# Side-chain replacements in a minibinder against a NusG-like protein

The target is a NusG-like N-terminal domain-containing protein from Verrucomicrobiota.

Target sequence: MAAHALECLPQEGASRNPNFCYGCDSTARQMSCDRKTHQATLTVMSDGWEAPPAWYCVRSRIKHEHIAAGQLKQLPDVEVFCPRVRFQRATRRGKVWFTEALFPNYLFARFALRNLRLIQAAQGVAGVVHFGDYFATVAEEIITDLRVALDDSDLKEFPNAVAPGDEVVIADGSFMGITAVVQRLLPAKDRVRVLLEFLGRTVETELPATSLVKTGINPRL

Starting binder sequence: MDYEEMQKEFQEELKKYVKILKKPDQSGKEKREMLMKFSHRFIKFLDDLFKKHKYKKKRRKKKR

The two are predicted to dock like this:
């Protein structure tokens, strides 16, 4: 942060914050659990004191989340978490896999603020999220919970597989928009036999698996 | 002055992503759509914070 000297000054409406204004690192213990992130941030701003590494939210350039993550991973003592999701969408040519950042334009990195300039200089990085002079931190538990929810993978797949007995909506073709029940999978052909009602009649028909979307949500076709 | 509250709100929004990811009985498309709705709102909040400081940087270099 090139203008950090200005951000060390008192904020609007902020009263005299002795931990901030004095540059004193009186938070050596860092005993307050809810104020740890505030105290750690103020400690870093105090100059001459070393704050422990913490998780920060890093803004990347548009669609460069993965590039920024790769550059930051090369830095010593920097841990990176840039989760992505992979899912299928129905298209005119069937289901296609798409990969997207879970947090577009953002990723998480664990580093000590004394290395902030290295983080901000990395290719693909546009900056580090902060509230005025205080850099927003992410609690370690949240990062851990996100990793567990993603099965300790940086890429989470959201499959749209169907099974016999499932209720589906047909996403294209002559029966588009009609609800059907899966009767049988035909994996060798990538097709599914379904049972539906059409014009008051029960119809059994075979459709591409890519034409089916499980119900339980209201998908947009 | 209320950075603790802003920091708490920031982390509560992230916890919503965790809750969506942990739901086992939703389709992958439903989870993605819910995540995208929350992501849009959260990203707008972060963008507003970032743009506020970006304006300060741009004023120093006036090249109309």
């Amino acid at each position: 942060m090139a203008a950090h000297a200005l951000e060390c000054l008192p904020q609007e409406g902020a009263s005299r914050n002795p931990n901030f204004c004095y540059g004193c690192d009186s938070t050596a213990r860092q005993m307050s659990c809810d104020r740890k992130t505030h105290q750690a941030t103020l400690t870093v701003m105090s100059d001459g004191w070393e704050a422990p590494p913490a998780w920060y939210c890093v803004r990347s350039r548009i669609k460069h989340e993965h590039i920024a993550a790769g550059q930051l991973k090369q830095l010593p003592d920097v841990e990176v978490f840039c989760p992505r999701v992979r899912f299928q969408r129905a298209t005119r040519r069937g289901k296609v896999w798409f990969t997207e950042a879970l947090f577009p334009n953002y990723l998480f990195a664990r580093f000590a603020l004394r290395n902030l300039r290295l983080i901000q200089a990395a290719q693909g990085v546009a900056g580090v999220v902060h509230f005025g002079d205080y850099f927003a931190t992410v609690a370690e538990e949240i990062i851990t919970d996100l990793r567990v929810a993603l099965d300790d993978s940086d890429l989470k797949e959201f499959p749209n597989a169907v099974a016999p007995g499932d209720e589906v909506v047909i996403a294209d073709g002559s029966f588009m928009g009609i609800t059907a029940v899966v009767q049988r999978l035909l994996p060798a052909k990538d097709r599914v036999r379904v049972l539906l009602e059409f014009l008051g009649r029960t119809v059994e028909t075979e459709l591409p698996a890519t034409s089916l979307v499980k119900t339980g949500i209201n998908p947009r076709l | 002055m209320d950075y603790e509250e802003m920091q708490k709100e920031f982390q509560e929004e992230l916890k919503k992503y965790v809750k969506i990811l942990k739901k086992p009985d939703q389709s992958g498309k439903e989870k993605r759509e819910m995540l995208m709705k929350f992501s849009h709102r959260f990203i707008k909040f972060l963008d507003d914070l970032f743009k506020k400081h970006k304006y300060k940087k741009k004023r120093r270099k006036k090249k109309r």

All structures and effects on binding described here are computed predictions, plausible perhaps, but not measured.

## 1. S27V/H53T

The binder replacements S27V/H53T underperform the starting design in silico, so the start remains the running best. H53, on the binder's second helix, hydrogen-bonds to target H130 and lies against target G132. The shorter threonine still touches H130 but loses the bond and the G132 contact, and the binder moves on the target. Loop position 27 has no stable contact as serine or valine, which makes position 53 the likelier cause.

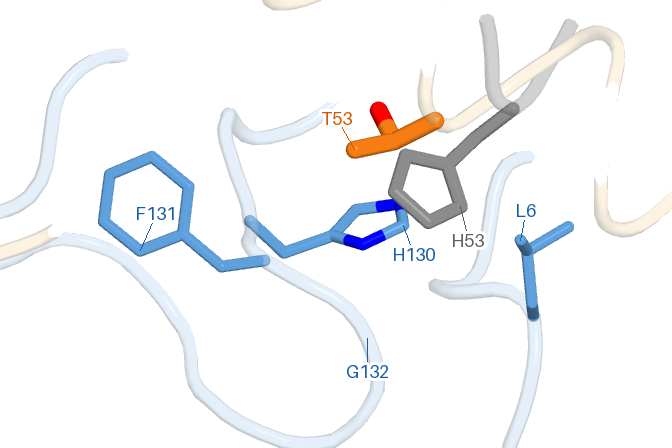
H53T near target H130, F131 and G132, with the old binder laid onto the new pose, the old side chain in gray, the new in orange and target residues in blue. These views use one predicted model apiece and draw its polar contacts as dashes; a bond that most other predictions lack is treated as absent in the text.

## 2. Q11F/D47Q

Q11F/D47Q is predicted to be neutral and is not kept. On the binder's first helix, Q11 gives up a hydrogen bond to the backbone of target A139, while the phenylalanine retains target I142 and spreads onto T137 and V138. On the second helix, replacing D47 removes a salt bridge to target R59 and a hydrogen bond to target Y106. The binder repositions, and its M6 and F10 leave target F131. New nonpolar contact may offset the losses, or these polar bonds may contribute little.

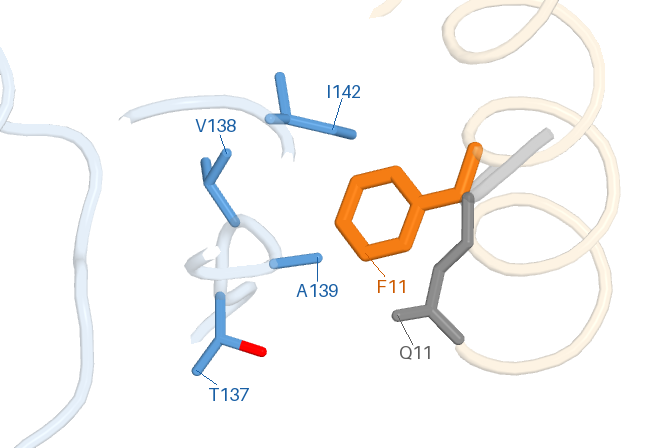
Q11F beside target T137, V138, A139 and I142, with the old binder laid onto the new pose.

## 3. M36K

Computed binding goes up with M36K, which becomes the running best. Both methionine and lysine at this second-helix position only graze target E100. The binder settles differently, and its L46 loses contact with target V129. A positive charge near a glutamate could be favorable at a distance, but no salt bridge appears, and the contacts do not clearly explain the gain.

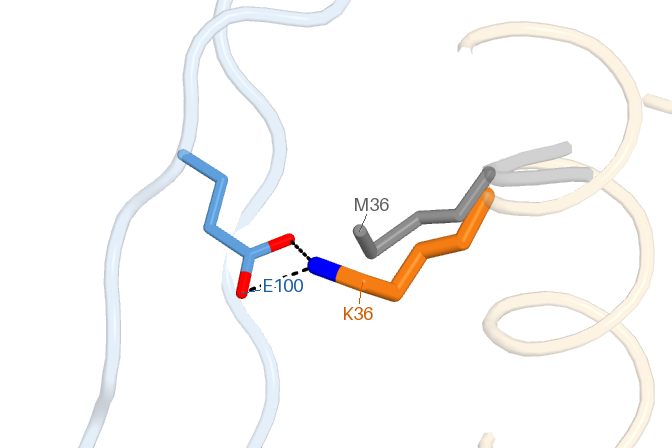
M36K near target E100, with the old binder superimposed on the new pose.

## 4. F38L/H53F

F38L/H53F is expected to help, and both replacements are carried forward. In the running best, binder H53 rests only against target G132, whereas phenylalanine also reaches target F131. A large nonpolar ring plausibly suits this aromatic neighbor, which would also fit the poorer showing of the small threonine in step 1. Binder position 38, on the same helix, has no stable target contact in either form, although an effect within the binder cannot be excluded.

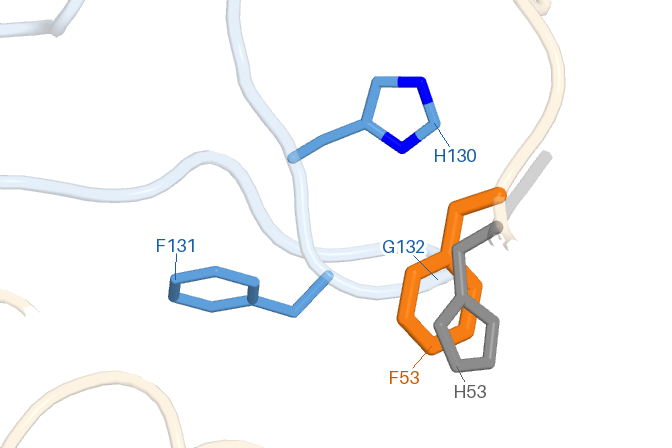
H53F beside target H130, F131 and G132.

## 5. S39G/K52E

The predicted effect of S39G/K52E is strongly negative, and the pair is discarded. S39, midway along the binder's second helix, hydrogen-bonds to the backbone of target L102. Glycine loses that bond and merely brushes target P104 as the binder changes position. Glycine also tends to destabilize helices, so the cost may go beyond the missing hydroxyl. Binder position 52 has no lasting target contact with either charge, though its reversal may contribute.

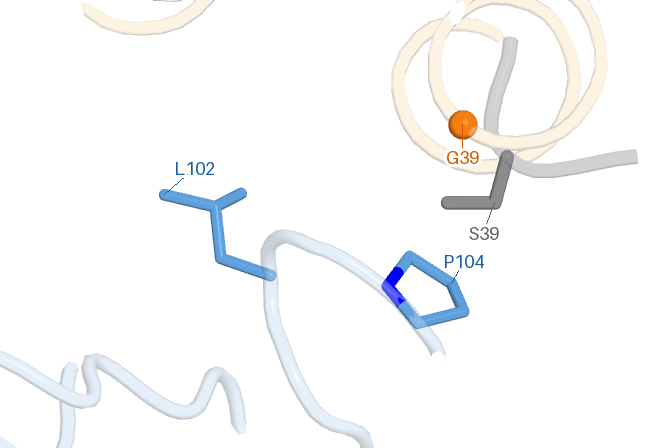
S39G near target L102 and P104.

## 6. R32K/K54G

R32K/K54G leaves computed binding about where it was, so the running best stands. Binder R32, early in the second helix, lies against target F87 and forms a salt bridge with target E100. In an altered pose, lysine keeps the F87 contact without the bridge, suggesting that this ion pair is dispensable. At the far end of the helix, K54 has no stable target contact, and its glycine replacement only skims target H130.

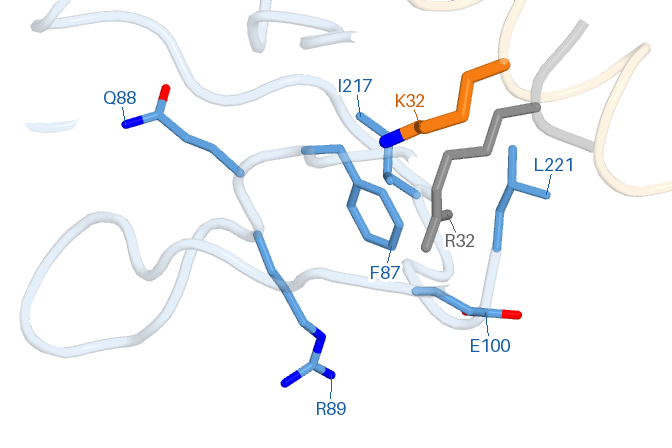
R32K among target residues including F87, R89 and E100.

## 7. L35A/I43L

L35A/I43L is predicted to be highly deleterious and is dropped. Both positions lie on the binder's second helix. L35 sits against target L102, which alanine can scarcely reach. I43 covers target F103, P104 and Y106, and leucine lets go of F103. The binder shifts, making some new contacts, but its F10 loses target F131 and its L14 loses target F103 and I142. A poorer hydrophobic fit across both helices is a reasonable explanation, though the share of each replacement is unknown.

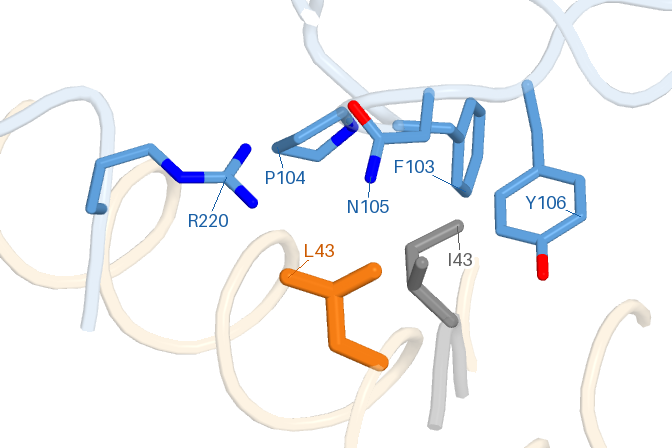
I43L among target residues including F103, P104 and Y106.

## 8. K29S/R32E

K29S/R32E outperforms the running best in silico and takes its place. Near the start of the binder's second helix, K29 only grazes target K214, whereas serine contacts it and hydrogen-bonds to target N160. Binder E32 keeps the contact with target F87 and forms a salt bridge with target R89 in place of the one with E100.

Removing positive charge near target K214 and R89 may improve the electrostatic match. The predicted gain comes despite like charges now lying close together, binder E32 by target E100 and binder K36 by target R89. Neither replacement can be credited alone.

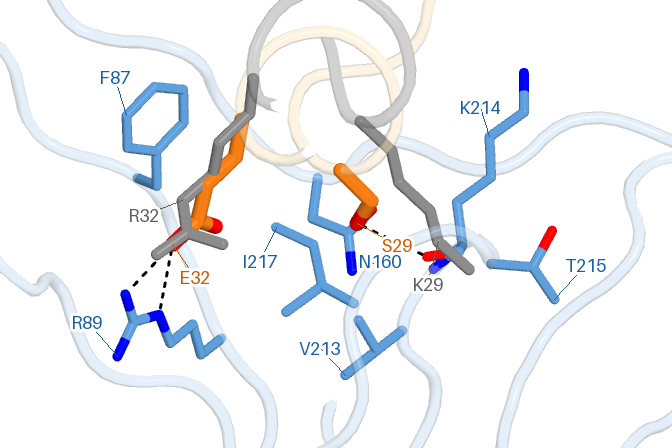
K29S/R32E among target residues including F87, R89, N160 and K214.

## 9. Y17M/E33L

Computed binding goes down sharply with Y17M/E33L, which is not retained. Y17, on the binder's first helix, spans target L102 and F103, but methionine reaches only F103. On the second helix, E33 has no stable partner and leucine finds target I217, while binder L35 gains target F158 in the changed pose. These additions do not rescue the pair. The broad, rigid tyrosine ring probably fills this hydrophobic patch better than a flexible chain does.

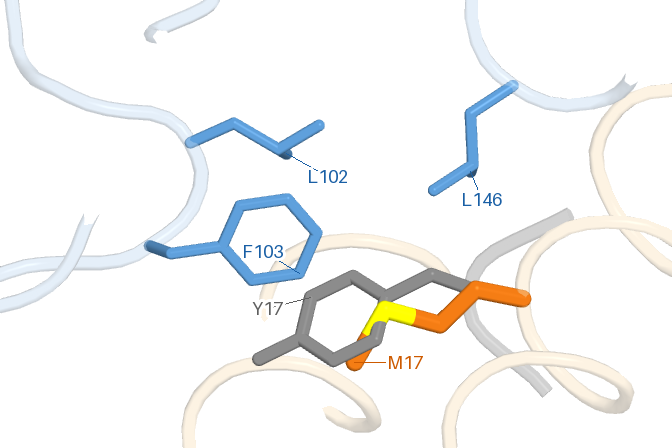
Y17M beside target L102, F103 and L146.

## 10. Y3F/L49K

Y3F/L49K is expected to make little difference, and the running best is unchanged. At the start of the binder's first helix, phenylalanine keeps the contacts of Y3 with target F131 and Y134 and adds F135. On the second helix, lysine abandons the contact of L49 with target F131. As the binder adjusts, its L46 reaches F131 instead, while its I43 leaves target F103 and Y106. Gains and losses appear to cancel.

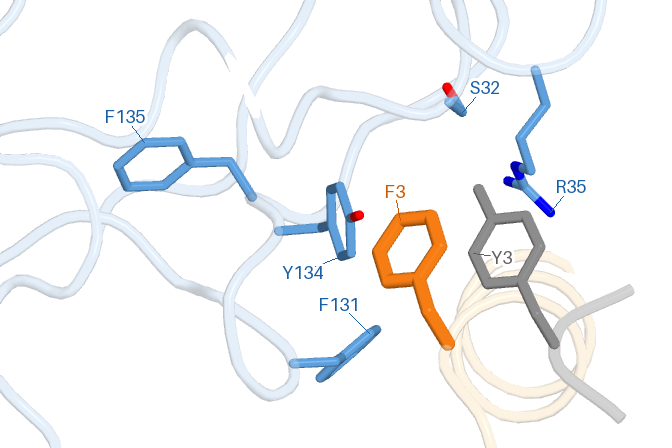
Y3F near target residues including F131, Y134 and F135, with the old binder laid onto the new pose.

## 11. E4A/L35G

E4A/L35G underperforms by a wide margin in silico and is set aside. Binder position 4, on the first helix, has no stable target contact before or after. Glycine at binder position 35 loses target L102 altogether, and the binder is displaced: its L21, K31 and E32 part from target L150, F158 and F87, respectively. A new salt bridge between binder K22 and target D145 does not compensate. Together with step 7, this suggests that position 35 needs hydrophobic bulk, although both steps include a second replacement.

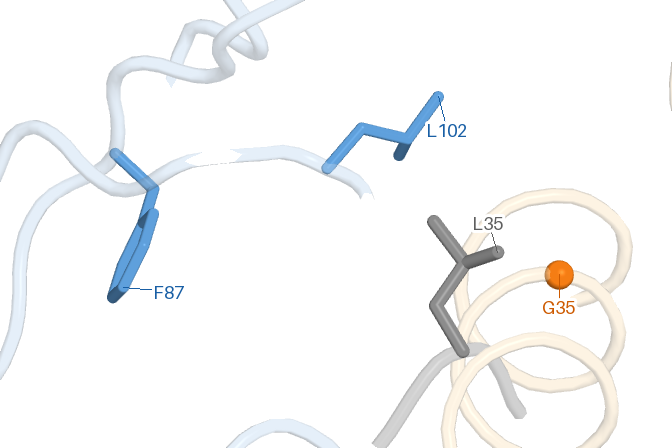
L35G near target F87 and L102.

## 12. M6H/Q11L

M6H/Q11L is expected to hurt, so neither first-helix replacement is kept. Histidine touches target F131 as methionine does, but places a more polar group against that ring. Leucine keeps the contact of Q11 with target I142 and loses the hydrogen bond to the backbone of target A139. That bond also disappears in the neutral step 2, where phenylalanine adds contacts that leucine does not. The cause may be this uncompensated loss, the polar histidine, or both.

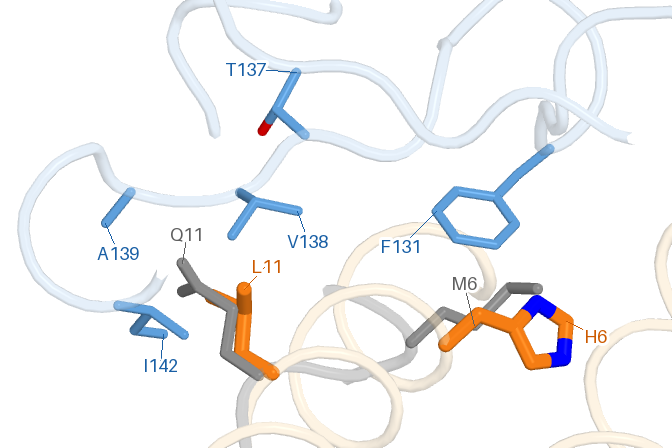
M6H/Q11L near target residues including F131, A139 and I142, with the old binder superimposed on the new pose.

## 13. S27P

The predicted effect of S27P is negligible, and serine stays. In the loop joining the binder's helices, S27 has only a glancing contact with target A161. Proline rests against target K214, and binder L21 picks up target F158 as the pose adjusts. The loop seems to tolerate a rigid residue, but the added contacts bring no evident advantage.

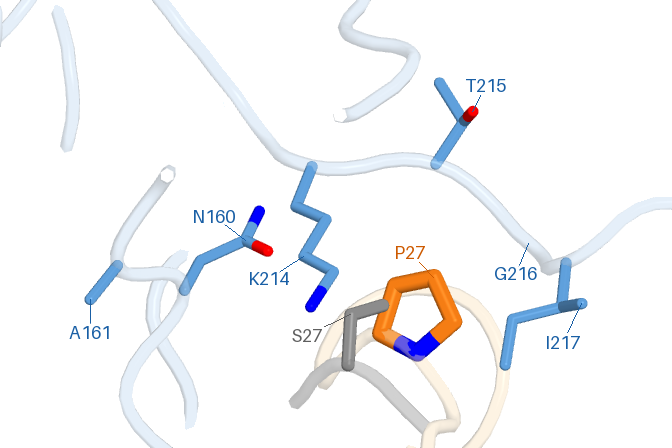
S27P among target residues including N160, A161 and K214.

## 14. G28W/F50E

G28W/F50E is predicted to be severely deleterious and is rejected. G28, at the head of the binder's second helix, forms a backbone-to-backbone hydrogen bond with target P159. Tryptophan loses it and lies instead against target V85, F87 and F158. Farther along, binder F50 contacts target R59 and G127, while glutamate touches only target M1 and forms no salt bridge with R59. The binder moves, and its first helix sheds contacts with target F131, I142 and A149. Bulk at position 28 may prevent close backbone approach, and losing the ring at position 50 may loosen the other end of the helix.

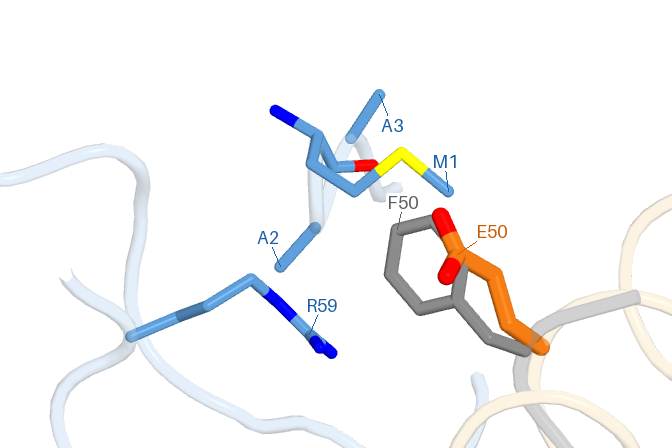
F50E with target M1, A2, A3 and R59, the old binder being laid onto the new pose.

## 15. M6F/E13D

M6F/E13D is predicted to be beneficial, and both first-helix replacements enter the running best. Phenylalanine keeps the contact of M6 with target F131 and extends to target A136. Nearby, binder M1 gains F131 and binder Y3 hydrogen-bonds to the backbone of target F135. In exchange, binder Q7 and F10 leave F131. A nonpolar ring may suit this site better than methionine or the histidine of step 12, although E13D, with no stable target contact before or after, could act indirectly.

Binder S39 also loses its bond to target L102 here, so that bond alone is unlikely to explain step 5.

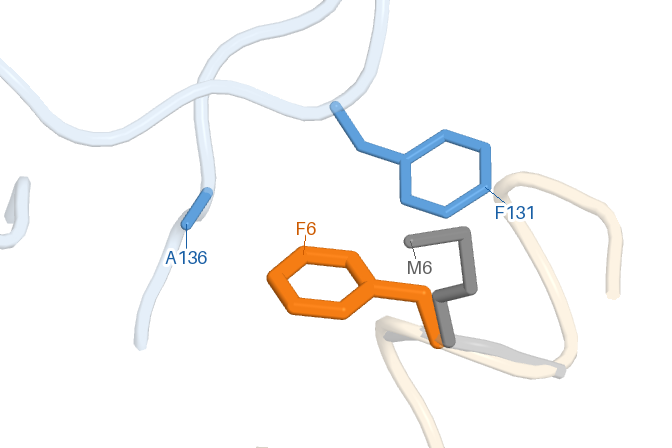
M6F beside target F131 and A136.

## 16. K15R

Computed binding holds level with K15R, which is not adopted. Lysine and arginine at this first-helix position both lean on target I142. Each offers a long chain ending in a positive charge, and the site appears not to distinguish between them.

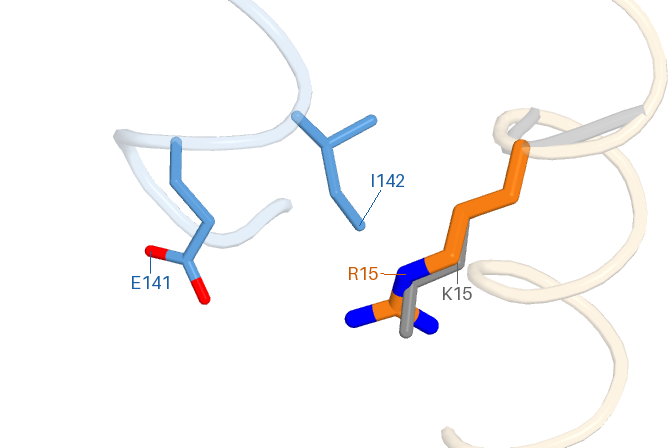
K15R near target E141 and I142.

## 17. K8R/L46M

K8R/L46M performs on a par with the running best in silico and is not carried forward. Position 8 on the binder's first helix has no stable target contact in either form. On the second helix, methionine preserves both the packing and the backbone hydrogen bond of L46 with target Y106, and adds target V129. Either medium-sized hydrophobic residue seems adequate here.

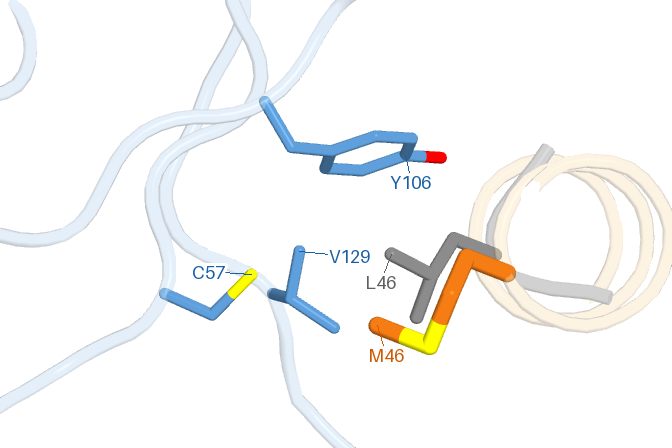
L46M beside target C57, Y106 and V129.

## The best design and what the target favors

The overall best design carries M6F/E13D/K29S/R32E/M36K/F38L/H53F, accumulated in steps 3, 4, 8 and 15. It far outperforms the start in silico, and its interface is predicted with confidence.

Final binder sequence: MDYEEFQKEFQEDLKKYVKILKKPDQSGSEKEEMLKKLSHRFIKFLDDLFKKFKYKKKRRKKKR

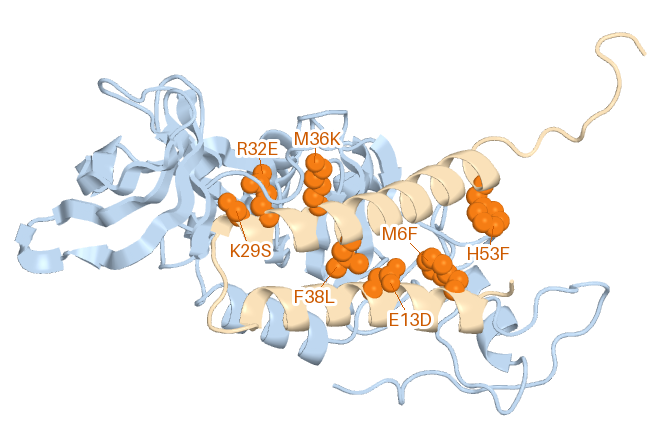
The final complex, with the target in pale blue, the binder in pale orange and the side chains that differ from the start as orange spheres.

The predictions favor a broad hydrophobic face built from both binder helices. At its center, binder Y17, L35, F42 and I43 cover the target patch around L102 and F103. The steps support keeping an aromatic ring at 17 and, most consistently, a substantial aliphatic side chain at 35. Binder F10, L14, V18 and L21 extend this face over target V138, I142, L146 and L150, though they are never varied. Around target F131, phenylalanines at binder positions 6 and 53 both belong to favored pairs.

Among polar residues, the predictions favor binder S29 and E32 together, facing target N160 and R89. They also favor lysine at binder position 36, the only replacement predicted to help on its own. Conservative changes at binder positions 15 and 46, and proline at 27, appear tolerated without benefit.

The predictions argue against shrinking binder L35 and, on the evidence of one paired step each, against methionine at 17, a bulky residue at 28, glycine at 39, glutamate at 50 and threonine at 53. New contacts elsewhere do not make up for a disturbed hydrophobic center in these models.